# Substitutions in a minibinder against a SnoaL-like protein

The target is a SnoaL-like domain-containing protein from Pseudomonadota.

Target sequence: MRIDRLFLFLTLSTLLATAPLRAADESAAANAVAAVLDDFHDAADKGDKARYLGHFTEDGVFLGTDDWERWPLPVFRDYVGKRFRDGKGWSYRAVERHVRVAADGETAWFDEIVESPKWGRFRGTGVLLRRGDQWKVAHYALSFLIPNAVGEEVSRLAQAAERQATPE

Starting binder, the first baseline: MEDRDYTEEELEELFEEASRELSELFDRFLDAEDRDDLEEMREVAIENRRLYKRLRKEFPAKRVDPEDFKELLIELQSLMVSRFI

The predicted pose of the binder on its target:
Amino acid sequence: MRIDRLFLFLTLSTLLATAPLRAADESAAANAVAAVLDDFHDAADKGDKARYLGHFTEDGVFLGTDDWERWPLPVFRDYVGKRFRDGKGWSYRAVERHVRVAADGETAWFDEIVESPKWGRFRGTGVLLRRGDQWKVAHYALSFLIPNAVGEEVSRLAQAAERQATPE
Amino acid sequence: MEDRDYTEEELEELFEEASRELSELFDRFLDAEDRDDLEEMREVAIENRRLYKRLRKEFPAKRVDPEDFKELLIELQSLMVSRFI
Repeated sequence: MRIDRLFLFLTLSTLLATAPLRAADESAAANAVAAVLDDFHDAADKGDKARYLGHFTEDGVFLGTDDWERWPLPVFRDYVGKRFRDGKGWSYRAVERHVRVAADGETAWFDEIVESPKWGRFRGTGVLLRRGDQWKVAHYALSFLIPNAVGEEVSRLAQAAERQATPE
Repeated sequence: MEDRDYTEEELEELFEEASRELSELFDRFLDAEDRDDLEEMREVAIENRRLYKRLRKEFPAKRVDPEDFKELLIELQSLMVSRFI
């Protein structure tokens, strides 16, 4: 009876020790991804071209708010070069973020709510890939958050704008 | 007639004209942004979208090799100003 109780406690203690260690590793990876995204937004806010663009994978893509705003990194580098000036770029501050890391620790995805002082709230979502000891942005998409209460009016306005832009 | 294939020289002229028009809109937007002229920034966004739609009409897949059109459009996008970024 004493031996059986000691064996049970040792077995339970071993299982508990492994569980916290795995959870800490997953949290550390998610925290590292979040820190990259924070630095990514800070670099844009400060107009720091090299730091901002340095966060992308070589084949990374940024998706802006309009249908034509799909920028592969070579194109986006040139665009950022024109937009970041006088120590300023664009300012989007994360106020909510959810990060998931794949089981192999090589891919992460996220969704976030970011605030612009000028334009209000947006959704950011995308993918990061592990490159050595760093996480790099492979994909970032920025979209307006439209409250459902005004969704029909926004839909009518967007459809009217599309019809007016069509040449035929 | 718009049904014929474009020559290489015609494509270059269309690309150079488009680049010039987009660059002028970009500069106009930056000037308006410096003045915090939200209405002018809005007008540039409208003109940008109209120009983009015109370019897509002028460079249809039927009249231009699809890969050449895709590459030209991608190159022009660095000159297209976005209002929100």

All structures and outcomes described here are computed predictions, and none has been measured.

## I46L and M80A

In the I46L/M80A variant, predicted recognition of the target is poorer than in the baseline. Leu46, in binder helix 2, gains contact with target Ala161, while Ala80, in the binder's C-terminal loop, still rests against target Trp68. Alanine may cover that ring less fully than methionine, although either substitution could be responsible.

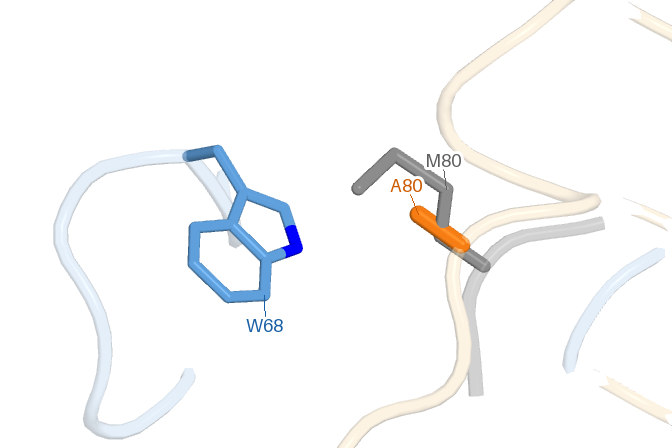
M80A beside target Trp68, with the old side chain gray, the new one orange and the target blue. These views use one predicted model apiece and draw its polar contacts as dashes; only those that persist from model to model count as bonds in the text.

## R49M and S82R

The R49M/S82R variant is predicted to bind far less strongly than the baseline. Binder Arg49 originally forms salt bridges with target Asp66, Asp67 and Glu162, and binder Ser82 hydrogen-bonds to target Glu69. The variant cannot be placed reliably, so lost charge pairing and crowding by the new arginine are only plausible explanations.

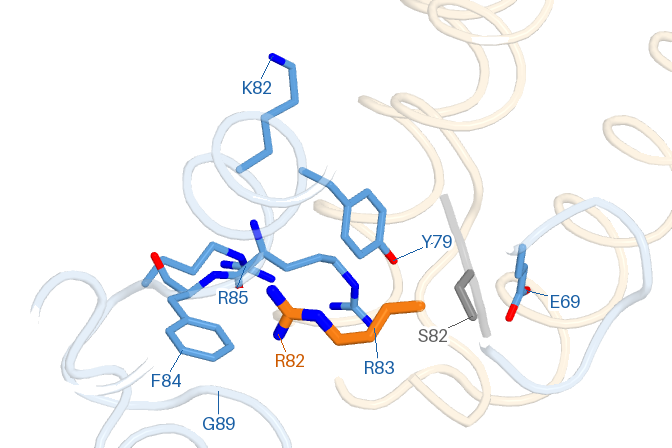
S82R laid onto the baseline pose, near target Glu69, Tyr79 and Arg83.

## E75R and I85L

The computed effect of E75R with I85L is favorable for binding, and both are carried forward. Position 75 in binder helix 3 makes no lasting contact before or after. The terminal Leu85 keeps target Phe62, Trp71 and Trp90 as partners and exchanges Tyr92 for Gly64 and Leu142. Leucine's shape may suit this aromatic pocket, but its contribution is not isolated.

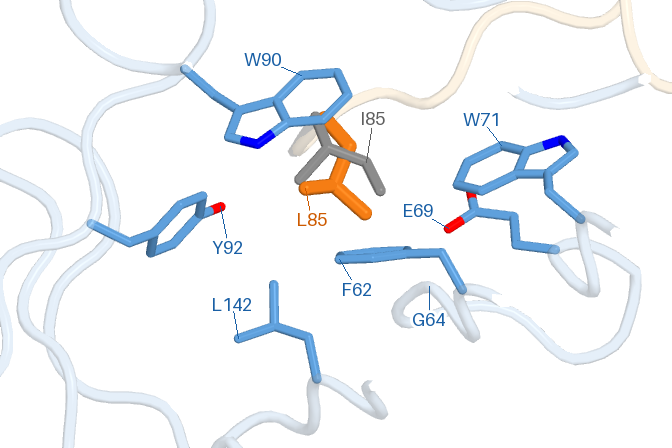
I85L among target Phe62, Trp71, Trp90 and Leu142.

## L30D, I74V and L79E

The model suggests that L30D, I74V and L79E leave affinity far lower than before. In binder helix 1, Asp30 replaces packing and a backbone hydrogen bond to target Arg85 with a salt bridge. In helix 3, Glu79 pairs with target Lys82 and Val74 still meets target Val75. The new charges may not repay their desolvation, and binder Gln77 also loses its hydrogen bond to target Trp68.

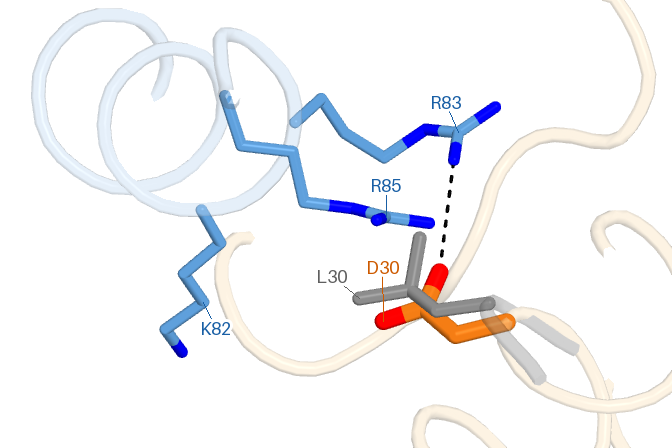
L30D near target Lys82, Arg83 and Arg85.

## L30W and S78Q

Our model suggests that L30W with S78Q greatly hinders recognition. Binder Trp30 gives up target Arg85 and only grazes Arg83, while binder Gln78 trades target Val75 for Tyr79. Binder Glu33 loses its salt bridges to target Arg83 and Arg85, suggesting that the added bulk displaces helix 1.

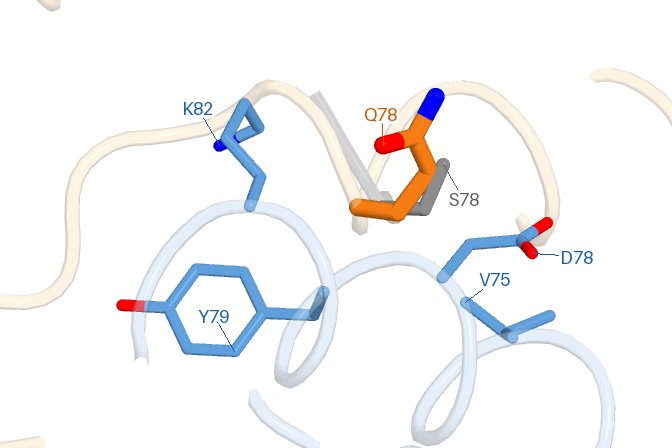
S78Q beside target Val75, Asp78, Tyr79 and Lys82.

## D5P and L30F

Carrying D5P and L30F, the binder is expected to attach about as firmly as the baseline, which is retained. Binder loop position 5 has no stable target contact either way. Phe30 lies against target Arg83 and Arg85, apparently substituting adequately for leucine along their aliphatic stems.

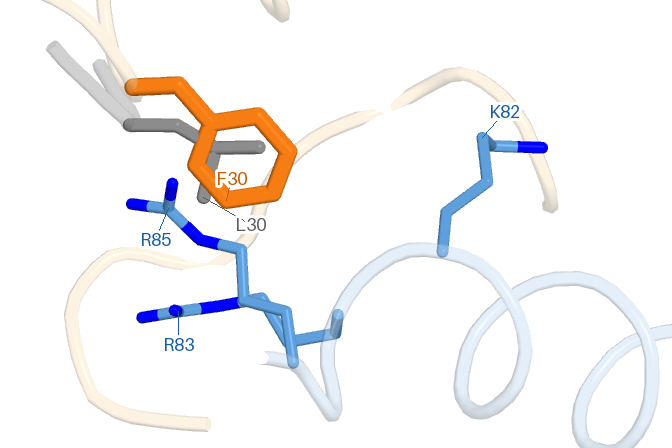
L30F near target Lys82, Arg83 and Arg85.

## R83M

In the R83M variant, predicted recognition is improved, making it the new baseline. The binder's loop arginine only skims target Glu69, Arg83 and Trp119. Methionine instead settles against target Trp119, as binder Leu38 now does too. A flexible nonpolar chain probably suits this indole surface, and removing a positive charge near target Arg83 may also help.

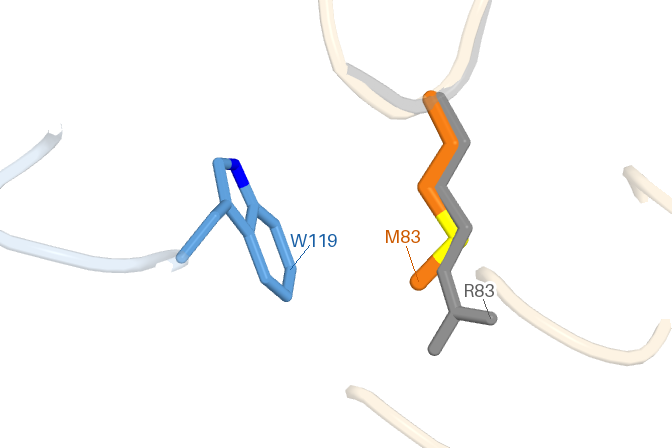
R83M beside target Trp119.

## L38F, R42E and L85I

The L38F/R42E/L85I variant seems, in the model, to bind about as strongly as the baseline, and is not kept. In binder helix 2, Phe38 reaches target Lys118 as well as Trp119, while position 42 remains unengaged. Binder Ile85 recovers its original contacts, suggesting that the pocket accepts either isomer.

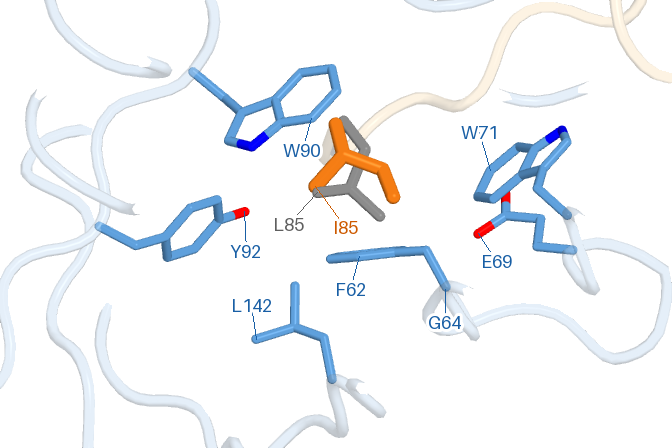
L85I among target Phe62, Trp71, Trp90 and Tyr92.

## Y52F and K53L

The computed effect of Y52F with K53L is roughly neutral, so the baseline stands. In binder helix 2, Phe52 retains target Trp68 without the hydroxyl. Leu53 forfeits salt bridges to target Asp67 and Glu162, which may be dispensable because binder Arg49 engages the same acids.

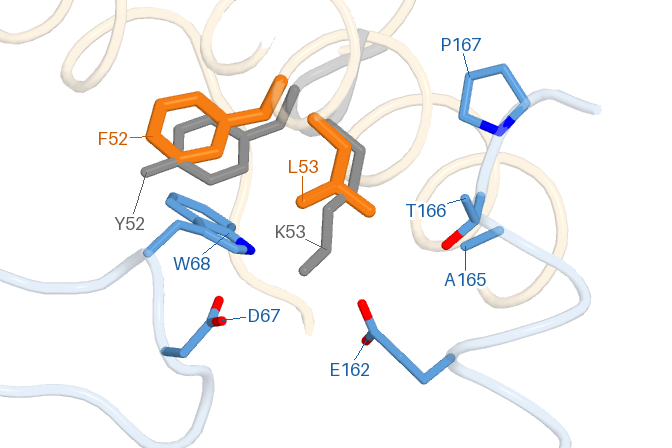
K53L and Y52F near target Asp67, Trp68 and Glu162.

## S78K, S82G and L85T

The model suggests that S78K, S82G and L85T leave affinity much lower than before. Binder Lys78 gains a salt bridge to target Asp78, but Gly82 loses serine's contacts with target Glu69 and Trp71. Binder Thr85 stays among the aromatics yet no longer reaches target Gly64 or Leu142. A looser loop and a polar group in a hydrophobic pocket could both contribute.

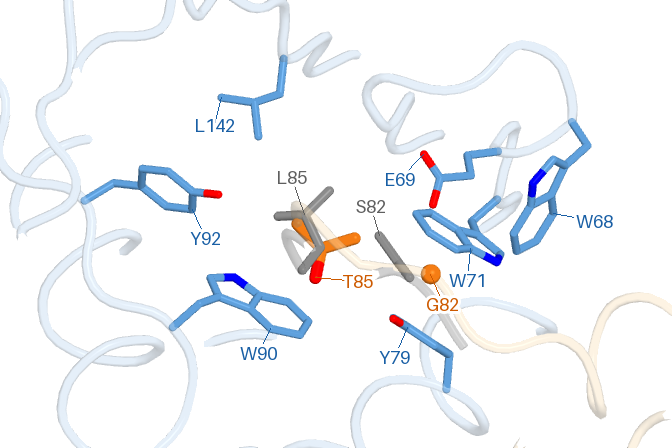
L85T and S82G near target Glu69, Trp71, Tyr79 and Trp90.

## S78M and S82D

Our model suggests that S78M with S82D hinders recognition. Binder Met78 keeps only target Asp78, losing Val75, Tyr79 and Lys82. Binder Asp82 hydrogen-bonds to target Thr65 but puts a negative charge beside Glu69, probably turning an attraction into a repulsion.

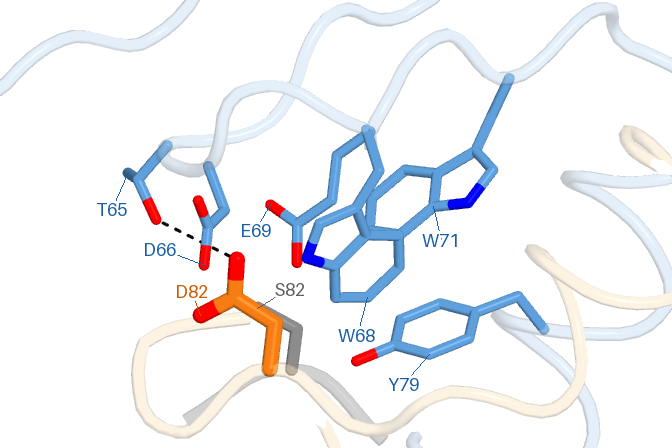
S82D beside target Thr65, Glu69 and Trp71.

## N48Q, R50K and L79Y

Carrying N48Q, R50K and L79Y, the binder is expected to attach more firmly, and all three enter the baseline. Binder positions 48 and 79 still only brush target Trp68 and Lys82, respectively. Lys50, in helix 2, keeps target Ala165 but loses a hydrogen bond to the backbone of target Gln164. These contacts do not explain the gain.

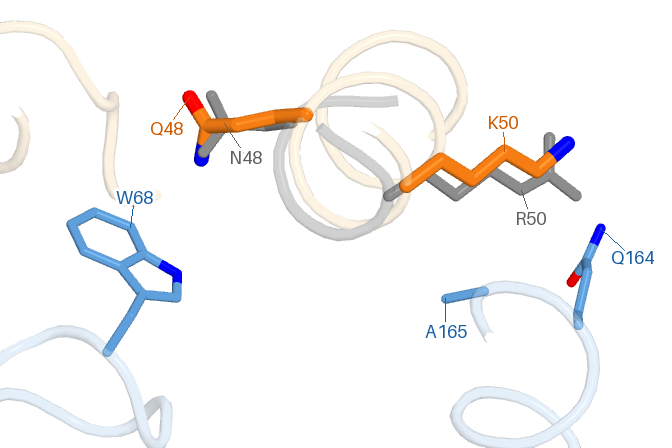
R50K and N48Q near target Trp68, Gln164 and Ala165.

## F26T and R54Y

In the F26T/R54Y variant, predicted recognition is poorer than in the baseline. Phe26, in binder helix 1, lies against target Tyr79 and Lys82, whereas threonine scarcely reaches Lys82, probably sacrificing hydrophobic burial. Binder position 54 remains marginal to target Pro167, but binder Lys53 and Lys57 both lose contact with that proline.

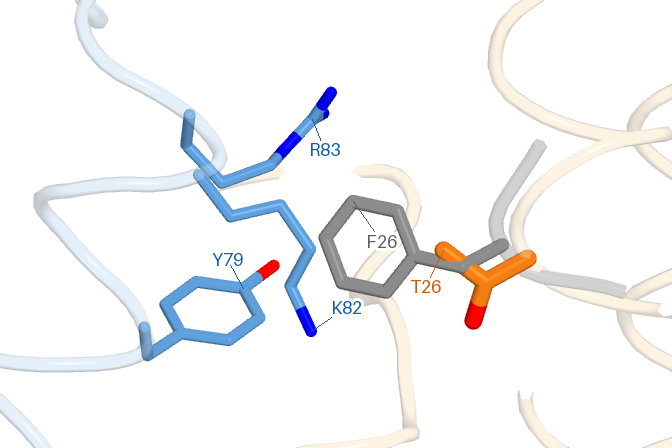
F26T beside target Tyr79, Lys82 and Arg83.

## F29K, E33Y and I46E

The F29K/E33Y/I46E variant is predicted to bind far less strongly than the baseline. Binder Tyr33 abandons the salt bridges to target Arg83 and Arg85 for contact with Lys118 and Trp119. Binder Lys29 brings a like charge near target Arg83, and Glu46 finds no stable partner. Helix 1 thus appears to lose its charge complementarity.

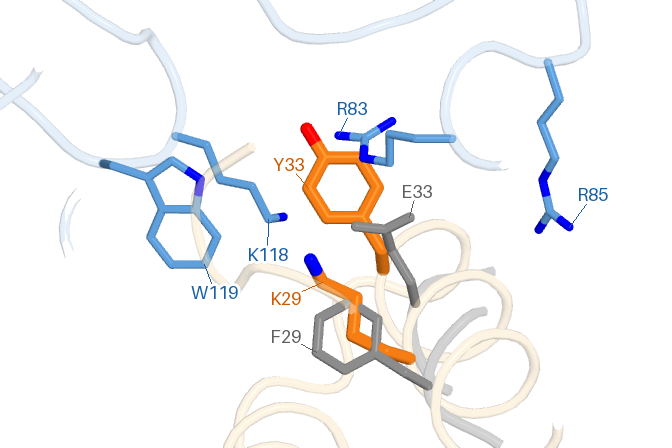
E33Y and F29K near target Arg83, Arg85, Lys118 and Trp119.

## S82L

The computed effect of S82L is strongly unfavorable for binding. Leucine touches target Trp68, Glu69, Trp71 and Tyr79, but serine's hydrogen bond to Glu69 and its backbone bond to target Arg83 disappear. Binder Leu85 also loses target Trp71, suggesting that bulk here disturbs the loop's fit.

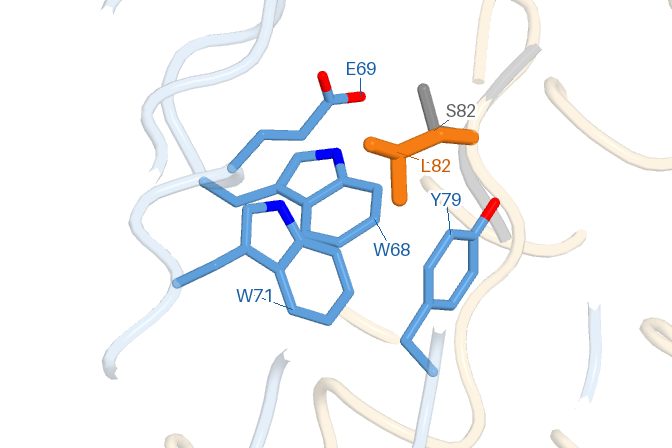
S82L among target Trp68, Glu69, Trp71 and Tyr79.

## The final design

The best design carries N48Q, R50K, E75R, L79Y, R83M and I85L. It is predicted to bind far better than the starting binder, with a confidently modelled interface.

Final sequence: MEDRDYTEEELEELFEEASRELSELFDRFLDAEDRDDLEEMREVAIEQRKLYKRLRKEFPAKRVDPEDFKELLIRLQSYMVSMFL

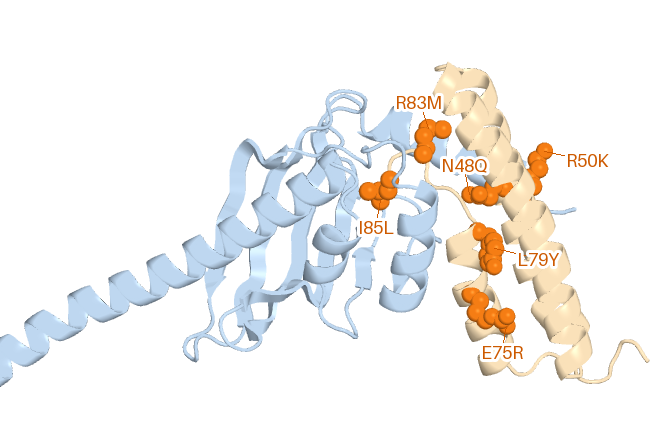
The final complex, with the target pale blue, the binder pale orange and side chains that differ from the start as orange spheres.

## What the target wants from a binder

In the binder's C-terminal loop, the predictions favor leucine or isoleucine at 85 for the aromatic pocket, methionine at 83 against target Trp119, and a small hydrogen-bonding serine at 82 beside target Glu69. Every variant replacing that serine fares worse, although only S82L isolates the position.

On evidence from combined substitutions, the predictions also favor aromatic Phe26, leucine or phenylalanine at 30, and acidic Glu33 in binder helix 1, facing target Tyr79, Arg83 and Arg85. In helix 2 they favor Arg49 against the target's acidic cluster and an aromatic ring at 52 against target Trp68, while Lys53 appears replaceable.

They disfavor designs with bulk, charge or glycine at binder position 82, threonine at 26 or 85, aspartate or tryptophan at 30, or a positive charge at 29. A new salt bridge is no guarantee of better predicted binding when existing packing or hydrogen bonds are lost.